# Mutations in a minibinder against Kelch like family member 32

Target, Kelch like family member 32 (possibly a single domain): MPSERCLSIQEMLTGQRLCHSESHNDSVLAALNQQRSDGILCDITLIAEEQKFHAHKAVLAACSDYFRAMFSLCMVESGADEVNLHGVTSLGLKQALEFAYTGQILLEPGVIQDVLAAGSHLQLLELLNLCSHYLIQVE

Starting binder: SEERERRIKELEDEYTRDSAEAVNEYLRMVKKLSSVKDPLEIFEKFIKKLKKIFKDIVDALKKV

Here is the predicted structure of the unmutated complex.
């Protein structure tokens, strides 16, 4: 057993305990990423430069203000499950999706502009934070 | 309707153009090496601009 921590006054008075799993969140996201790779339960196809990327609307809306707004305001009416992203390169979208499903991205000079453009278009603010740190380090 | 779809496409094109211009401006500011400007300040201005561009298109789409 890990060492016990001291109980707060509220915990002593109520018997309530906030229990936490260090691995659960990452485990769920990793499973969703595997489903993306396998095409399981994907309910949208994104198109950039004629290349198709299958994904989950719930994941996209959770991390992208652009997709959250798009799914609520205008794209749902057509019943379309394909979305063309004219301002995003296929490389930028591929990298943005890897980040969305893993929280990780390998940044290098050959991809930084595409990733920054994709992150800006899709309103992926954490991805933009990472791009900023990269650009400050190498500039 | 056809008019609604045309207006949505116009707004998407405007959003694409405005966000790309903001990215280019940010990259130019970052490349100004030896500047006394704080890189964090440059980034924060960029983010504020991106959020405004996005808010403006969302507000416009709500009226369509």

All structures and binding outcomes here are computed predictions, not laboratory measurements.

1. Problem: What is the expected effect on binding of R4V, in the binder's first helix? Solution: Essentially none, so the starting binder remains the best design so far. Arg4 forms a salt bridge with target Glu77, whereas valine finds no lasting partner. That charge pair appears to contribute little.

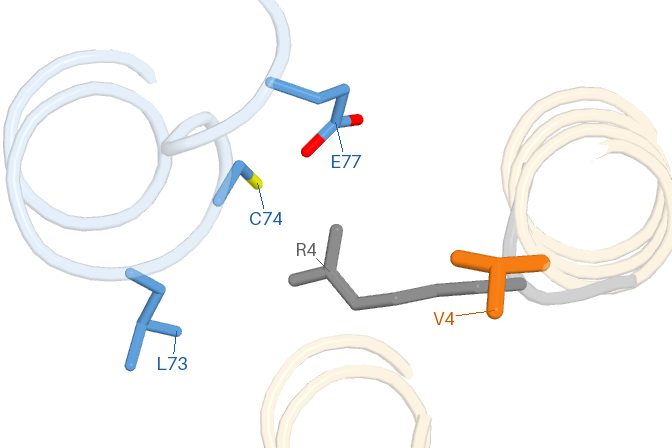
R4V near target Leu73, Cys74 and Glu77, with the old side chain gray, the new one orange and target residues blue. The close-ups each come from a single predicted structure, whose polar contacts are dashed; the discussion ignores those that don't recur across predictions.

2. Problem: Does Y15S, in the first helix, tighten or loosen binding? Solution: It greatly loosens predicted binding and is dropped. Tyr15 rests against target Tyr66 and His121 and hydrogen-bonds to Gln123 and the backbone of Ser120 and His121. Serine keeps a hydroxyl but holds none of these contacts, probably because it is too short.

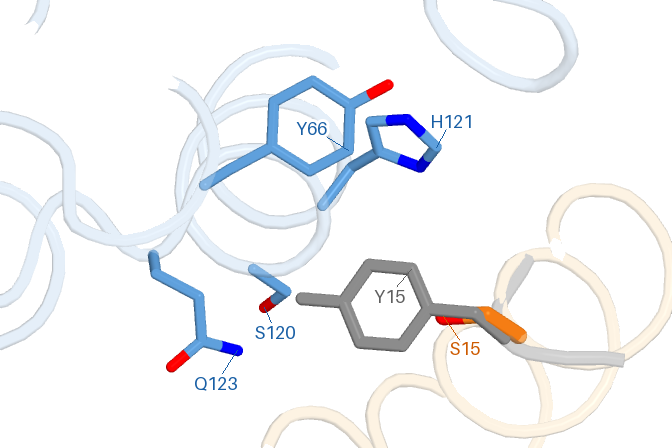
Y15S beside target Tyr66, Ser120, His121 and Gln123.

3. Problem: Does a mutant combining Y15L with F54D, in the second helix, outperform the best design so far? Solution: No, it is predicted to do far worse and is discarded. Tyr15 and Phe54 both normally meet target Tyr66 and Gln123, but this mutant cannot be placed reliably. Aspartate may be repelled by target Asp65, and leucine lacks tyrosine's hydroxyl, though the effects cannot be separated.

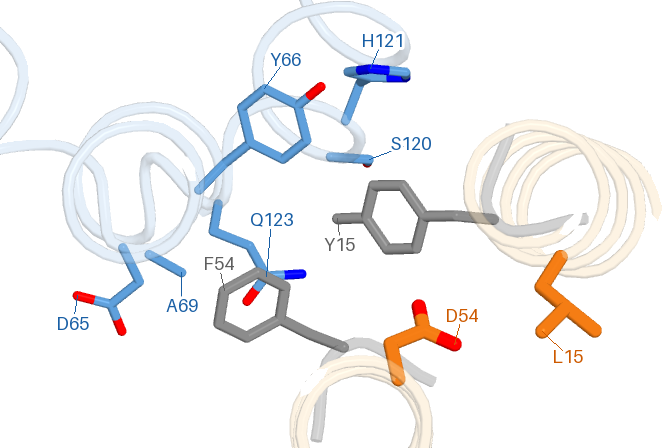
F54D and Y15L overlaid on the earlier pose, near target Asp65, Tyr66, His121 and Gln123.

4. Problem: How are the first-helix mutations T16I and V23Y expected to affect binding? Solution: They are expected to diminish it sharply, and neither is kept. Thr16 lies against target His121 and Val23 against target Leu116. Tyrosine could be too bulky here, but the mutant's placement is uncertain and either mutation may be responsible.

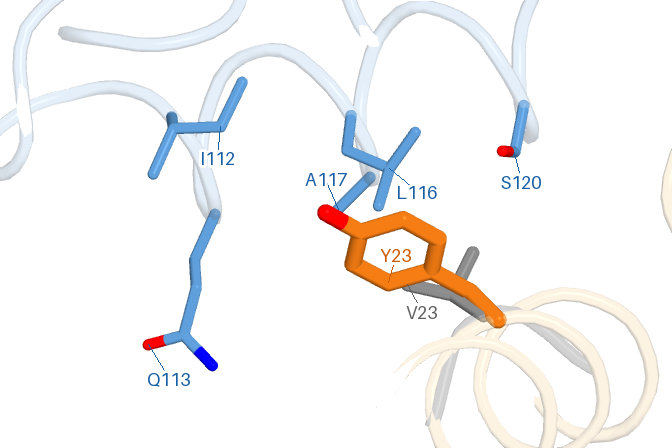
V23Y overlaid on the earlier pose, near target Gln113, Leu116 and Ala117.

5. Problem: With R4V and the second-helix mutation F46H, is binding tighter or looser? Solution: Much looser in the prediction, so the pair is rejected. Phe46 only grazes target Leu116 and Ser120, and neither new residue makes a stable contact. The binder shifts, gaining contacts through Ser19 and Tyr26 while losing some through Phe43 and Ile47. Since R4V alone is neutral, F46H is the likely cause, perhaps because phenylalanine supports the packing between the binder's helices.

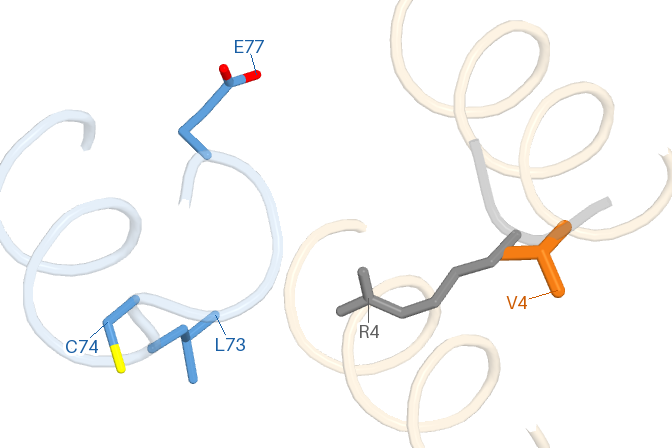
R4V with target Leu73, Cys74 and Glu77.

6. Problem: Do L27Y in the first helix and K62W in the second improve on the best design so far? Solution: No, predicted binding is on par, and both are left behind. Tyr27 meets the same target residues as leucine: Gln113, Leu116 and Leu135. Tryptophan leans on target Leu73, which lysine only brushes, yet the added contact brings no evident benefit.

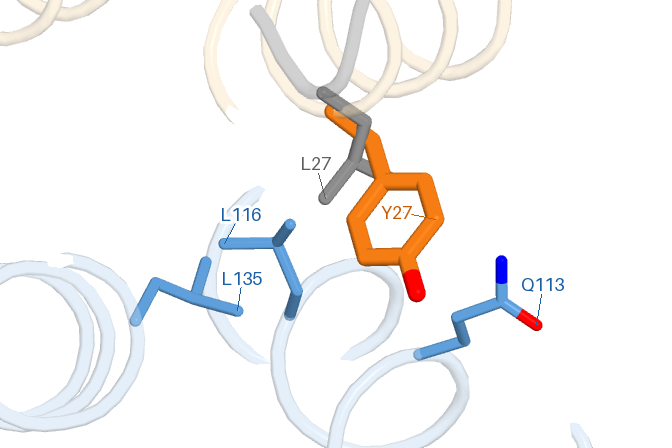
L27Y beside target Gln113, Leu116 and Leu135.

7. Problem: What effect is expected from F54L? Solution: It is expected to enhance binding, and this mutant becomes the best design so far. Leucine keeps phenylalanine's contacts with target Asp65, Tyr66 and Gln123 but gives up Ala69. Among other rearrangements, binder Tyr26 gains a hydrogen bond to target Ser132, and binder Leu61 reaches target Met70. A large nonpolar ring may be a poor match for this partly polar patch.

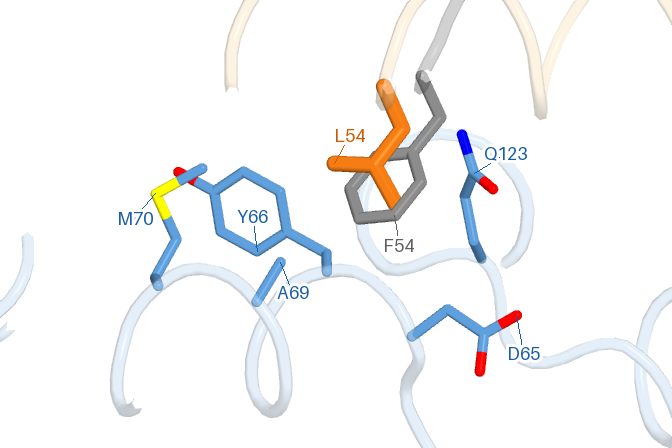
F54L among target Asp65, Tyr66, Ala69 and Gln123.

8. Problem: Do S19T, in the first helix, and L54R tighten or loosen binding? Solution: They tighten it, by the prediction, and both are carried forward. Ser19 has no stable contact, while threonine, with its extra methyl group, settles against target Ser120. Arg54 gives up target Tyr66 but adds a salt bridge to Asp65 and a hydrogen bond to Gln123. Both changes look chemically sensible, so neither can claim the gain alone.

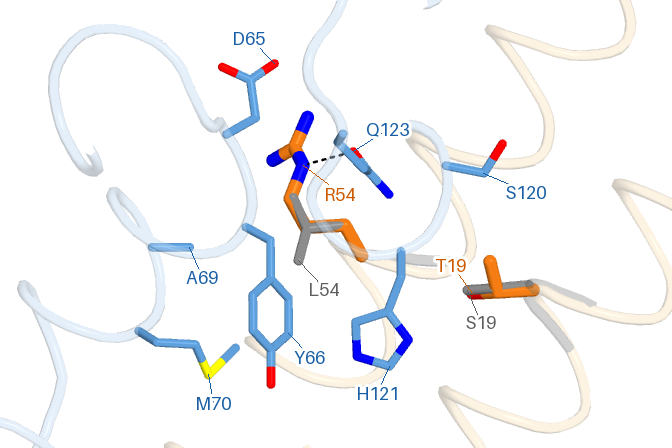
L54R and S19T with target Asp65, Tyr66, Ser120 and Gln123.

9. Problem: Does R4D with L61N, late in the second helix, beat the best design so far? Solution: No, it is predicted to fall far behind and is set aside. Position 4 now makes no lasting contact with either side chain. Leu61 sits against target Met70 and Leu73, whereas asparagine only skims Leu73, Cys74 and Met75. Lost hydrophobic packing is the likelier explanation, although L61N is not tested alone.

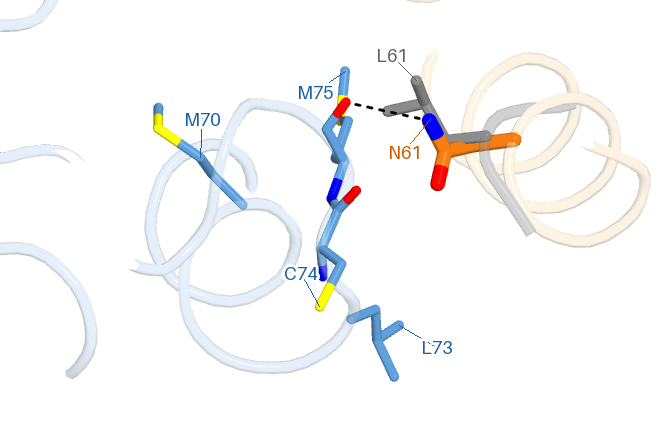
L61N beside target Met70, Leu73, Cys74 and Met75.

10. Problem: How should P39K, early in the second helix, affect binding? Solution: It is expected to strengthen binding and joins the best design so far. Lysine preserves proline's contact with target Ile136 and adds a hydrogen bond to the backbone of Glu139, which proline cannot donate. That bond may secure this end of the interface, where binder Tyr26, Leu27 and Lys31 gain packing, although Tyr26 loses its bond to target Ser132.

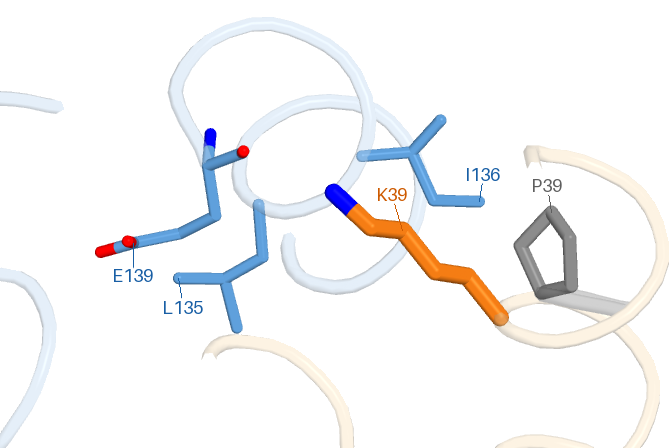
P39K near target Leu135, Ile136 and Glu139.

11. Problem: Is binding tightened or loosened by F43Y, in the second helix? Solution: Seemingly neither, as modelled, so Phe43 stays. Both rings cover target Leu128, Asn129 and Ser132, and tyrosine adds hydrogen bonds to the first two. Those bonds may only repay the cost of taking its hydroxyl out of water.

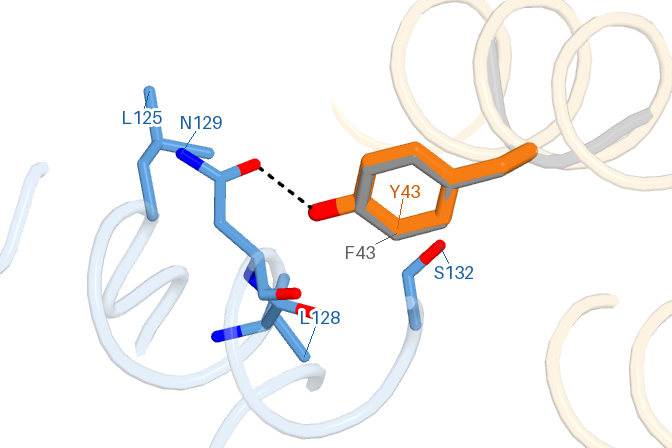
F43Y against target Leu128, Asn129 and Ser132.

12. Problem: Does the mutant with R4H and L27F outperform the best design so far? Solution: No, the two are predicted to be level, and neither mutation is retained. His4, like arginine, has no stable target partner. Phe27 repeats leucine's contacts with target Gln113, Leu116 and Leu135, suggesting again that leucine is large enough.

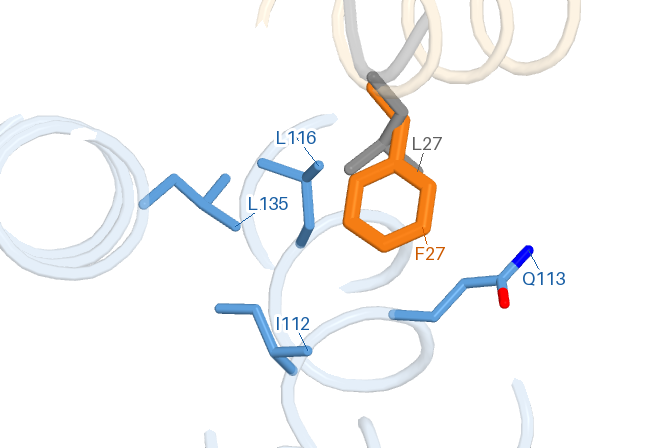
L27F beside target Gln113, Leu116 and Leu135.

13. Problem: What is the expected effect of Y15R together with F43D? Solution: Binding is expected to drop steeply, and the pair is discarded. No dependable bound arrangement emerges, so the new contacts are unknown. Two aromatic contacts are replaced at once, and a charged aspartate beside target Leu128 is plausibly costly, but its share is unclear.

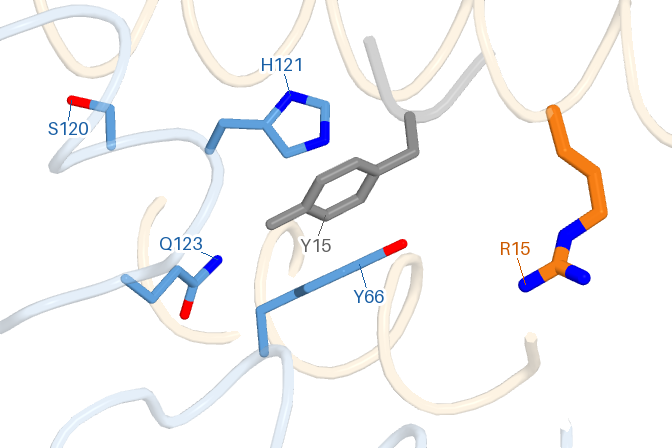
Y15R overlaid on the earlier pose, near target Tyr66, His121 and Gln123.

14. Problem: With Y15N and R54Y, does binding tighten or loosen? Solution: It loosens in the prediction, so neither is adopted. Asn15 loses tyrosine's hydrogen bonds and scarcely reaches target Tyr66 and His121. Tyr54 touches target Asp65, Ala69 and Gln123 and bonds to the Asp65 backbone, but cannot form arginine's salt bridge. This mutant alone cannot apportion the loss.

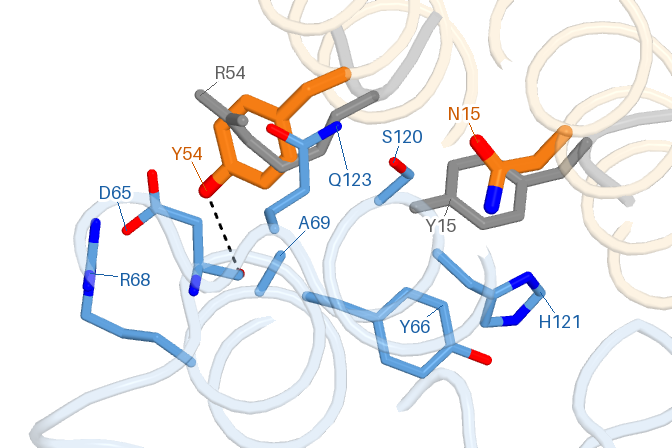
R54Y and Y15N with target Asp65, Tyr66, Ala69, His121 and Gln123.

15. Problem: Does Y15N by itself surpass the best design so far? Solution: No, it is predicted to underperform, and Tyr15 stays. Asparagine again makes only glancing contact with target Tyr66 and His121, without the bonds to His121 and Gln123. Its short reach could therefore account for the previous result too.

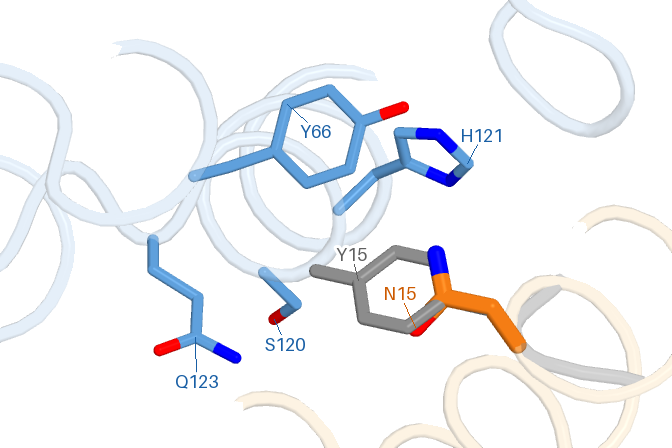
Y15N beside target Tyr66, His121 and Gln123.

16. Problem: What should V30F, in the first helix, do to binding? Solution: No real change is expected, and Val30 is retained. Phenylalanine extends valine's contact with target Leu135 to Ile136, but binder Tyr26 and Leu27 both lose their hold on Leu135. The ring seems to gain at its neighbors' expense.

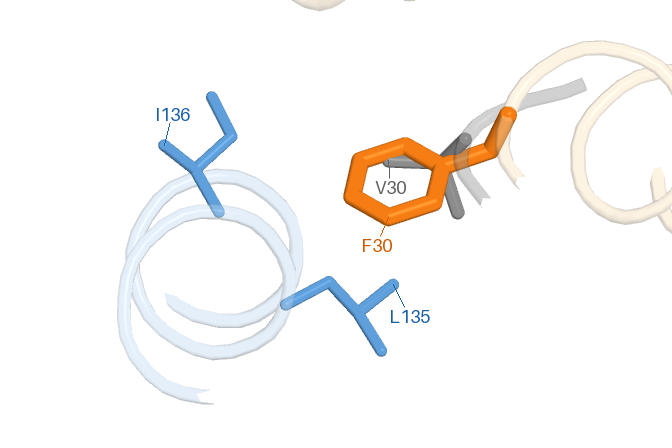
V30F near target Leu135 and Ile136.

17. Problem: Do Y15K and R54L make binding tighter or looser? Solution: Apparently neither, as computed, so the best design so far stands. Leu54 loses the salt bridge to target Asp65 but regains Tyr66. Lys15 still reaches target Tyr66 and the His121 backbone. Binder Glu12 also bonds to target Tyr66, and binder Thr16 meets target His86 and His121, which may offset the losses.

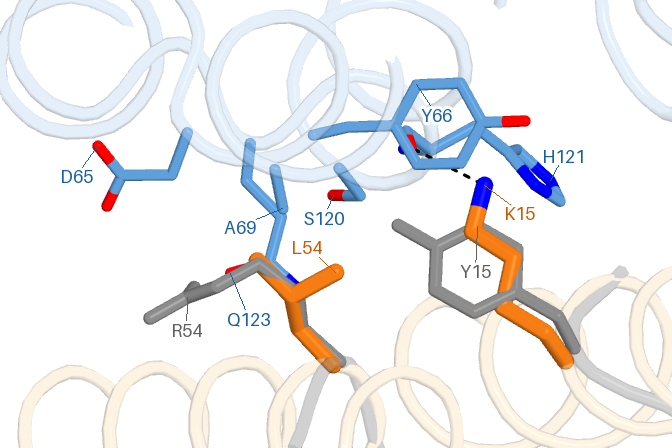
R54L and Y15K among target Asp65, Tyr66, His121 and Gln123.

18. Problem: Does R4G with L40A, in the second helix, outperform the best design so far? Solution: No, predicted performance is comparable, and neither is kept. Position 4 stays disengaged, while alanine loses most of leucine's contact with target Ile136. That contact appears dispensable, perhaps because binder Val36 and Lys39 also cover Ile136.

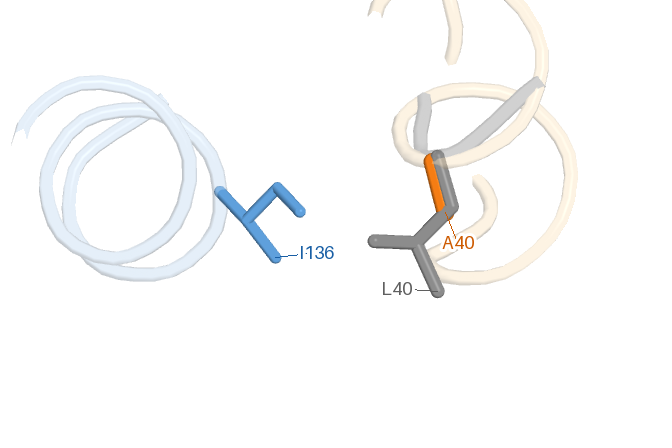
L40A beside target Ile136.

The best design overall is mutant 10, which differs from the start by S19T, P39K and F54R and is predicted to bind far better. Its sequence is: SEERERRIKELEDEYTRDTAEAVNEYLRMVKKLSSVKDKLEIFEKFIKKLKKIRKDIVDALKKV

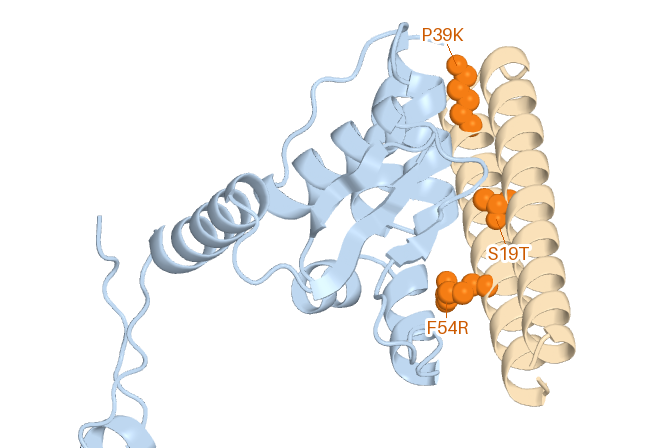
The final complex, with the target pale blue, the binder pale orange and side chains that differ from the start as orange spheres.

The predictions favor a binder with hydrophobic packing along both helices and a few well-placed polar groups. Binder position 15 prefers a side chain able to reach target Tyr66 and bond to the His121 backbone. Tyrosine serves, lysine is tolerated alongside Leu54, and short polar residues fall behind. At binder position 54, leucine is favored over phenylalanine, and arginine facing target Asp65 does better still when paired with Thr19. Lysine is preferred to proline at binder position 39, next to target Glu139.

They also favor keeping binder Leu61 against target Met70 and Leu73, an aromatic ring at position 43 over target Leu128, compact Val23 against target Leu116, and Phe46 as a probable internal support, although the losses behind this advice all come from double mutants. Small polar or acidic replacements at the hydrophobic contacts are best avoided. Extra bulk at binder positions 27, 30 and 62 brings no predicted gain, and position 4 appears to matter little.